A histidine marks this site, sitting where a helix gives way to a strand. It belongs to a homing endonuclease LAGLIDADG domain-containing protein from a marine sediment metagenome, the target of an antibody Fv. Every structure and binding effect described here was predicted by computation, not measured.

Target: MVNNDYIRGYFDAHGYIYSTKRPSGALRWRIIFQDQDRSQIGRAHTFLTDEGYHPGIYPRKDKGLLFGPRNVQKIIITRQAELKRFIKEIGTERPEMQERFSQFLIDKGVAVV

Starting Fv: VH: DVKLQESGGGLVQPGGSLKLSCAASGFTFSSYEMSWVRQTPEKRLEWVAYINSDGGSTYYPDTVKGRFTISRDNAKNTLYLQMNSLKEDTAMYYCARISIFEKNVKIFDVWGAGTTVTVSS VL: DIQMTQSPSSLSASLGGKVTITCKASQDISNYLAWYQHKPGKGPRLLIHYASTLQPGIPSRFSGSGSGRDYSFSISNLEPEDIATYYCLQVYNGVTFGGGTKLEIK

The predicted pose of the binder on its target:
């Protein structure tokens, strides 16, 4: 049931790739999933772990509103090889995330298709 | 080619019932939270129902709670709104997809063209 | 409940010009605000989320700004396709739309 196609849909609905600038000026990239639903994010974390990824999991600290600012449970992938693997094997159907994936690959010297 | 298409609108008498449908295509419907939003004759937009991705959680404003039921069939890529005990509910009803952005911002990012419900006296 | 006061209710402007629409919330909404374009016979179109983040494919002549309770939306270099009604939406606590602004181009 949980497979790469499921994770692509889940990323599209609940995820993003993000970069921050280190003091050195280098970019640090991360793939993040966020969800209030512990069972959905837990299934994603288990699948990614079983597939050999090293996602961190960060529990929410309090309840949140349905709409509004709230702490959510997150899973985060930070290893560069795993980001490249995610892009290649899972990918995204969201145009904004496709652009960000391309920016990551350019930053790491990988040809963009 | 993400698309939402509502159907099932029409004319109903006060106290009557109506069921709306929304067909989804071009995206993984089962991964997305969904809502119904309506536009009144006065052109005000009002949220009327929310459902999470697997259908396990639903929420309604007080104005429709107990009268409206949102549901989904993920195998058919279809969202539903069962409306009972209709009264001041004349509006254009929109199906809306929810995406979650950075900082946990939930936003209706894709809408259908709507279906009209008229409750006549 | 958070109330959203959108101004003006209608406005008219010339092609190539600039317009600004405002929304004021009854309390701080911490940039949990979106802007929509709505044309007859179509569903609303998301332009901006989180007060200032432009959606993919939306021209850069659309912009949003503000914080706290006070938010602004601007369209520069007005084109005929910009004829529409515009709505703000807060999603900080519950869901509340502004009353809308009908834009006409003369």

Numbering runs sequentially along each chain. Antibody residues carry VH or VL, and all others are the target's. Each variant was built on, and compared with, the template: the best design so far.

## Variant 1

We begin with serine in place of VH Thr28, phenylalanine in place of VH Tyr50 and proline in place of VH Asn104. The threonine had rested on Gly9, the tyrosine on Leu66 and Phe67, and the asparagine had grazed Gln34. The predicted effect was strongly negative. No reliable complex emerged, though proline may have strained CDR-H3.

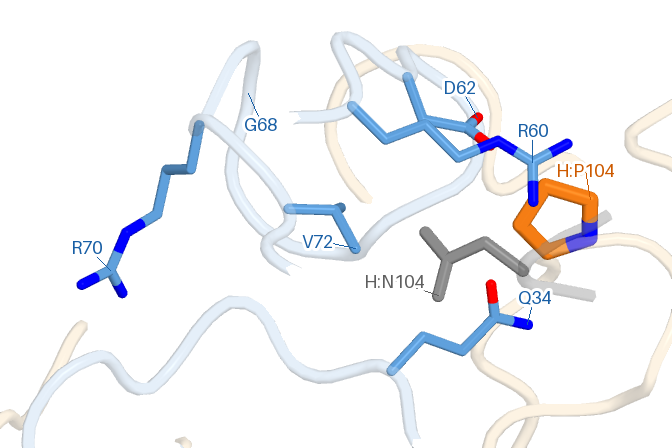
Proline in place of VH Asn104 near Gln34 and Asp62, with the old side chain gray, the new orange and target residues blue. In every panel, a dashed line is a polar contact in that particular model; the text follows the consensus of the predictions, so the two can differ.

## Variant 2

Histidine went in place of VH Tyr50, tyrosine in place of VH Phe101, which had brushed Arg94, and aspartate in place of VL Tyr32, which had no lasting contact. This was predicted to be damaging. The docking became uncertain, leaving the cause open.

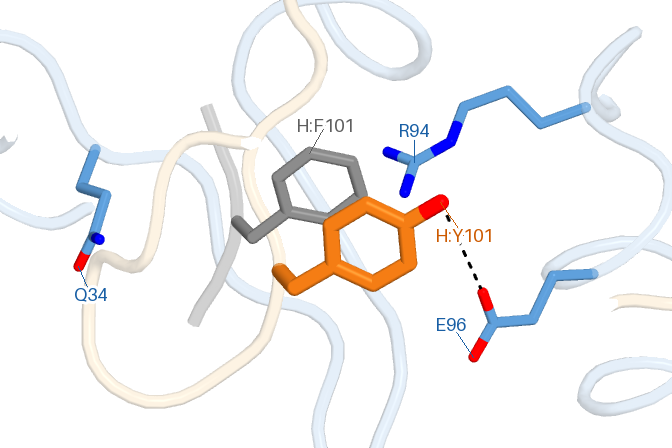
Tyrosine in place of VH Phe101, with Gln34, Arg94 and Glu96.

## Variant 3

VH Tyr32 lay against Asp12 and Ala13, VH Glu102 met Tyr16 and formed a salt bridge with Arg100, and VL Tyr92 skimmed Leu65. Leucine, alanine and tryptophan took their respective places. The predicted effect was sharply negative, with no dependable binding mode. Alanine cannot form that salt bridge, one plausible cost.

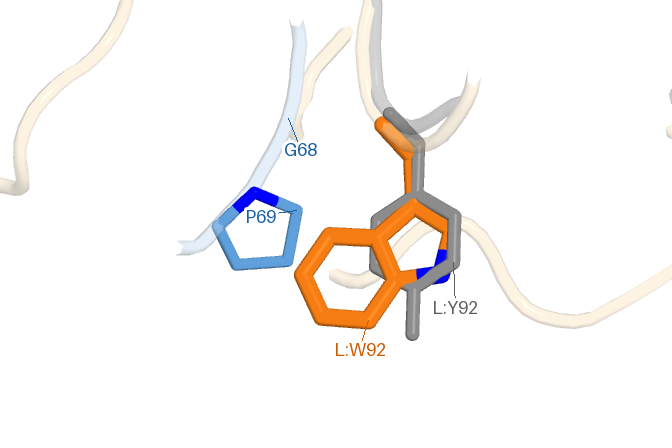
Tryptophan in place of VL Tyr92, overlaid on the template's pose near Gly68 and Pro69.

## Variant 4

Here serine stood in place of VH Tyr32, asparagine in place of VH Tyr50, and leucine in place of VH Ile100, the CDR-H3 residue against His14 and Gln34. The set was predicted to be tolerated, without displacing the template. The serine only grazed Ala13 and the asparagine kept Phe67. The leucine touched His14 and Tyr16 while its backbone hydrogen-bonded to Ala13 and Arg94, perhaps offsetting the lost aromatic packing.

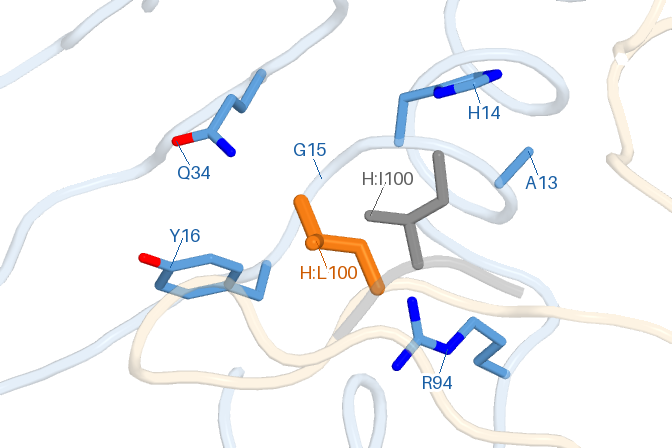
Leucine in place of VH Ile100, with Ala13, His14, Tyr16 and Arg94.

## Variant 5

Leucine came in place of VH Ser31, which had lightly touched the helix from Gly9 to His14. Histidines came in place of VH Ser53, a hydrogen-bond partner of Gln40, and VH Ile100. The predicted effect was neutral, so the template stayed. VH Leu31 covered Tyr6, Gly9 and Tyr10, VH His53 bonded to Asp37 and Gln40, and VH His100 to His14. Extra contacts, it seemed, need not improve a design.

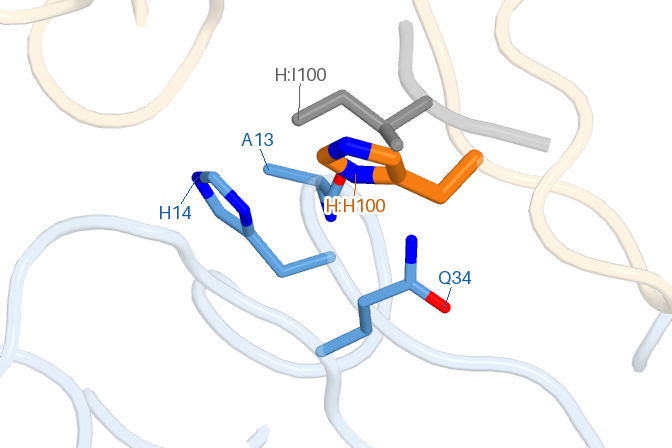
Histidine in place of VH Ile100, with Ala13, His14 and Gln34.

## Variant 6

Next came phenylalanine in place of VH Tyr32, tryptophan in place of VH Tyr59, which had leaned on Leu66, and glutamine in place of VH Ile100. The predicted effect was positive, and all three passed into the new template. The phenylalanine retained Asp12 and Ala13, while the tryptophan met Phe67. The glutamine spanned His14, Tyr16 and Gln34, its backbone bonding to Ala13 and Arg94. A flexible amide may suit that polar patch, and a broad ring the greasy loop, but neither was tested alone.

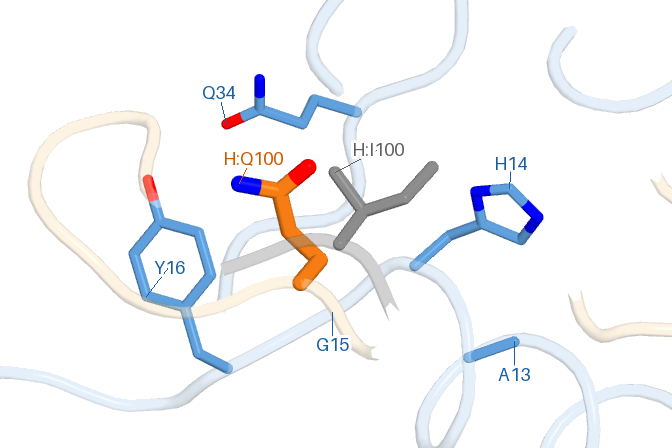
Glutamine in place of VH Ile100, with Ala13, His14, Tyr16 and Gln34.

## Variant 7

VH Ser31 now bonded to His14 through its backbone, VH Phe32 covered Asp12 and Ala13, and VL Asn93 brushed the Leu65 loop. Isoleucine, alanine and glutamine, respectively, went in their places, and were predicted to be severely damaging. The isoleucine kept the bond and added packing, but the alanine scarcely reached Ala13. Losing the ring may have hurt, although serine there had been tolerated in other company.

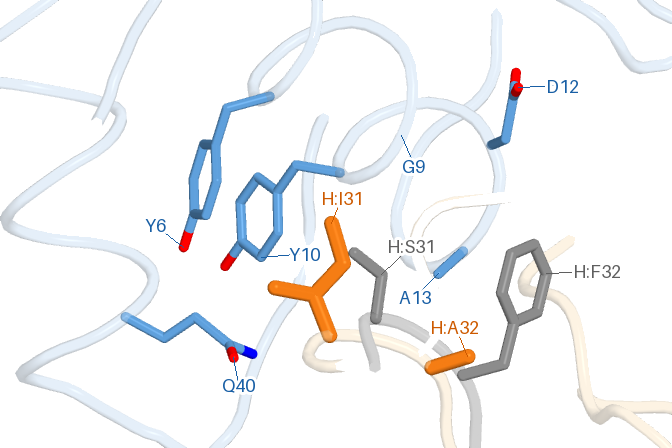
Isoleucine and alanine in place of VH Ser31 and VH Phe32, with Tyr10, Asp12 and Ala13.

## Variant 8

Proline went in place of VH Phe101, now against Glu96, and arginine in place of VH Phe108, which had no regular partner. Aspartate went in place of VL Gly94, whose backbone bonded to that of Leu65. The predicted effect was heavily negative. No trustworthy pose remained, possibly because CDR-H3 had been reshaped.

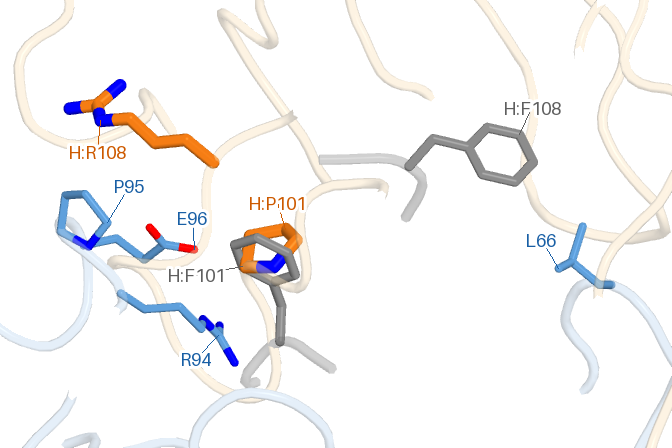
Proline and arginine in place of VH Phe101 and VH Phe108, superposed on the template's pose with Leu66, Arg94 and Glu96.

## Variant 9

This variant had valine in place of VH Phe32, and histidines in place of VH Gln100 and VH Glu33, a glancing neighbor of His14. It was predicted to be damaging. VH His33 bonded to Asp35, but the antibody shifted: the valine lost Asp12, VH His100 lost Tyr16 and Arg94, and VH Trp59 left Phe67. Those losses probably outweighed the gains.

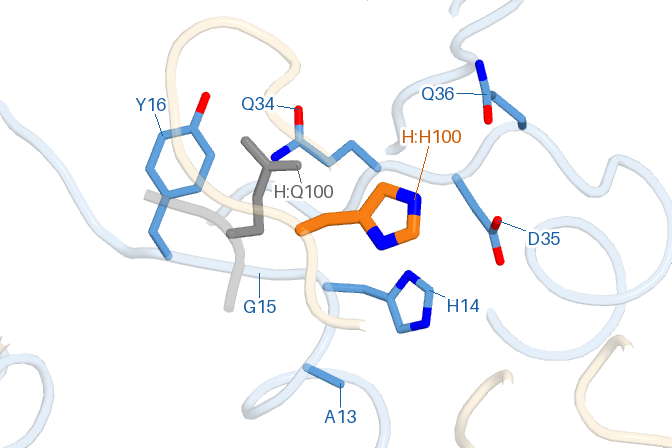
Histidine in place of VH Gln100, with Ala13, His14, Tyr16 and Gln34.

## Variant 10

Lysine stood in place of VH Ser31, methionine in place of VL Tyr92, which had skimmed Lys63 through Leu65, and serine in place of VL Gly94. The predicted effect was negative. The lysine added helix packing, while the methionine only grazed Gly64 and the serine lost the Leu65 bond. A looser hold on that loop may have contributed.

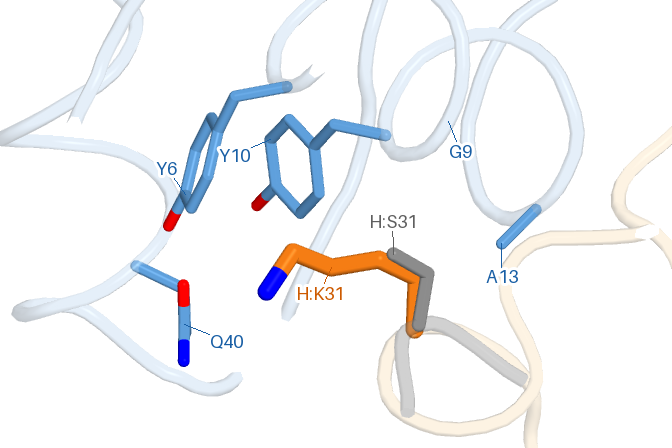
Lysine in place of VH Ser31, with Tyr6, Gly9 and Tyr10.

## Variant 11

Leucine went in place of VH Phe32, threonine in place of VH Tyr50, by now touching Phe67, and serine in place of VH Phe108. Removing three rings was predicted to be highly damaging. The complex could not be modelled reliably, perhaps because both contact surface and internal support had shrunk.

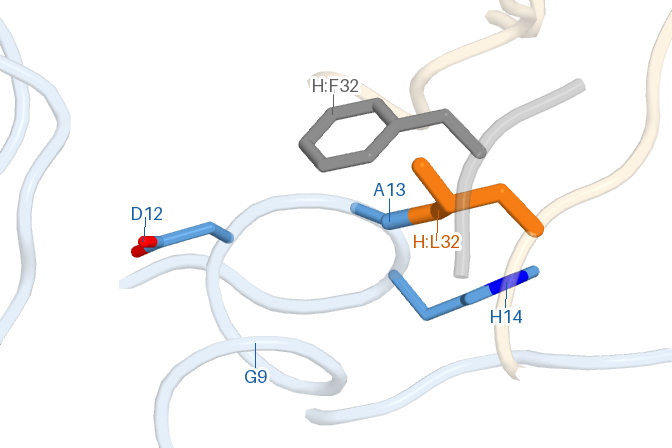
Leucine in place of VH Phe32, with Asp12, Ala13 and His14.

## Variant 12

Asparagine in place of VH Phe108 accompanied serine in place of VL Gly94 and tryptophan in place of VL Tyr32, which now lay on Lys63. The predicted effect was negative. The tryptophan kept Lys63, but the Leu65 bond disappeared and VH Gln100 lost Tyr16 and Gln34. Although neither residue at VH 108 held the target, the ring may have braced CDR-H3.

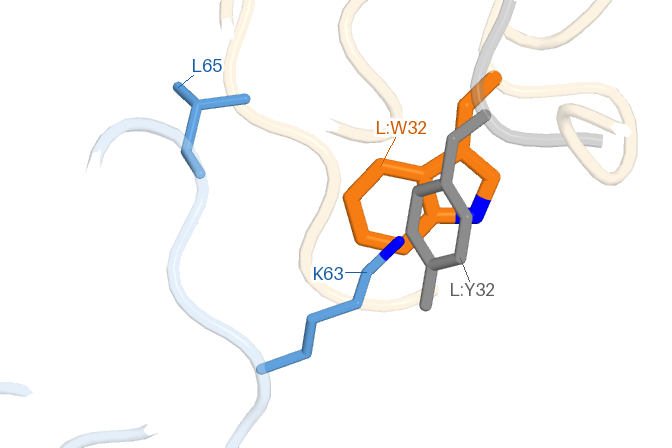
Tryptophan in place of VL Tyr32, with Lys63 and Leu65.

## Variant 13

Serine went in place of VH Glu33, and arginines in place of VL Tyr92 and VH Asn104, now hydrogen-bonded to Gln34. These mutations were predicted to be very damaging, and no convincing pose was found. Added positive charge may have been unwelcome near Arg60, Lys63 and Lys74.

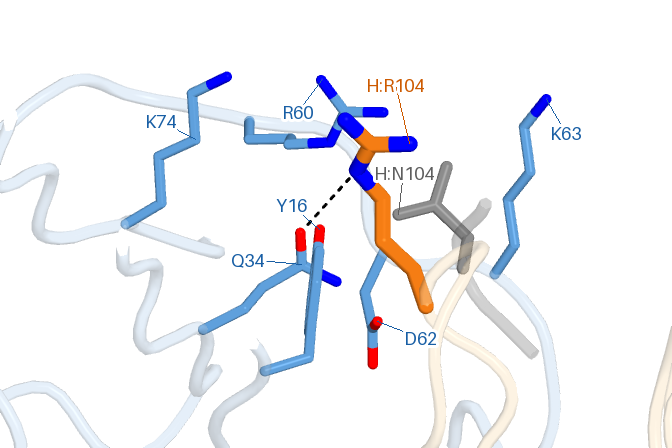
Arginine in place of VH Asn104, with Gln34, Arg60, Lys63 and Lys74.

## Variant 14

Alanine came in place of VH Gln100, glutamate in place of VH Phe101, and leucine in place of VL Val95, which had rested on Leu66. The predicted effect was strongly negative, and the binding mode unresolved. Alanine presumably could not span His14, Tyr16 and Gln34, and glutamate might have repelled Glu96.

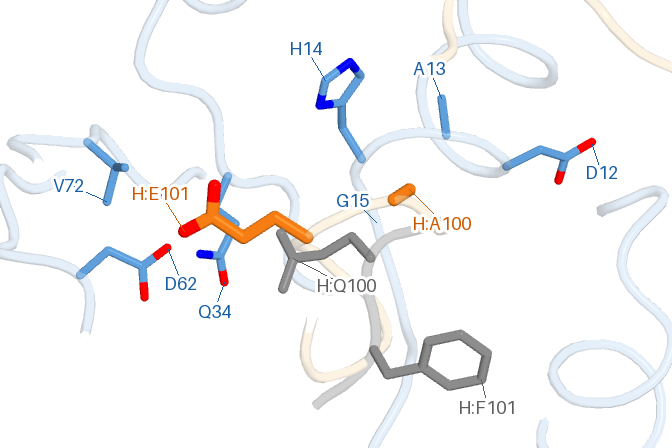
Alanine and glutamate in place of VH Gln100 and VH Phe101, laid onto the template's pose with Ala13, His14 and Gln34.

## Variant 15

Serine stood in place of VH Gly56 and glutamine in place of VH Val105, neither of which had steadily touched the target. Aspartate again stood in place of VL Gly94. The trio was predicted to be advantageous and became the template. The VH newcomers made no lasting contact, and the aspartate lost the Leu65 bond, merely brushing Leu66. Elsewhere, VH Ser53 bonded to His14, VL Gln55 bonded to Glu96, and VH Trp59 reached Gly68. The benefit therefore looked indirect, and the Leu65 bond dispensable.

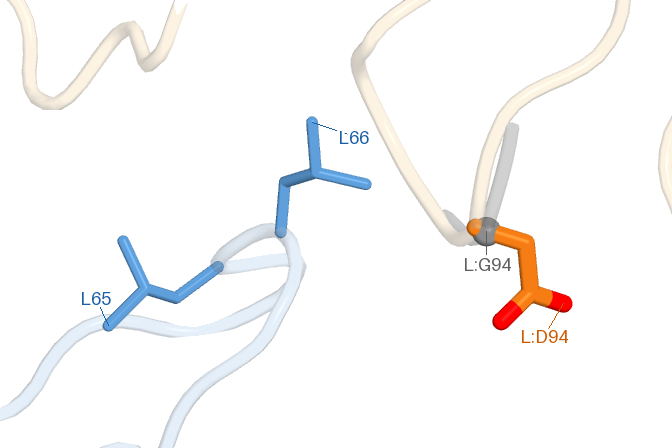
Aspartate in place of VL Gly94, with Leu65 and Leu66.

## What the target wanted

Variant 15, which also carried the mutations of variant 6, was the best overall. It was predicted to be far better than the start, with moderate confidence in its interface.

Final Fv: VH: DVKLQESGGGLVQPGGSLKLSCAASGFTFSSFEMSWVRQTPEKRLEWVAYINSDGSSTWYPDTVKGRFTISRDNAKNTLYLQMNSLKEDTAMYYCARISQFEKNQKIFDVWGAGTTVTVSS VL: DIQMTQSPSSLSASLGGKVTITCKASQDISNYLAWYQHKPGKGPRLLIHYASTLQPGIPSRFSGSGSGRDYSFSISNLEPEDIATYYCLQVYNDVTFGGGTKLEIK

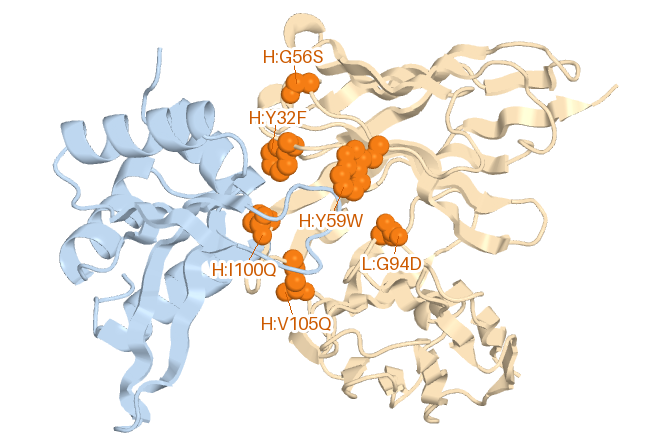
The final complex, target pale blue and antibody pale orange, with mutated side chains as orange spheres.

The predictions favored an aromatic ring at VH 32 over Asp12 and Ala13, and glutamine at VH 100 across His14, Tyr16 and Gln34. Small serines at VH 31 and VH 53 supplied hydrogen bonds to His14. The Leu66–Phe67 loop took hydrophobic cover from VH Trp47, VH Tyr50, VH Trp59, VL Val91 and VL Val95. Polar partners completed the fit: VH Glu102 for Arg100, VH Asn104 for Gln34 and Asp62, and VL Gln55 for Glu96.

The predictions disfavored variants with proline in CDR-H3, added arginines, or replacements for VH Phe101, VH Phe108 or VL Tyr92, and bulk at VH 31 brought no evident gain. Because mutations always came in threes, these preferences remained inferences about each position.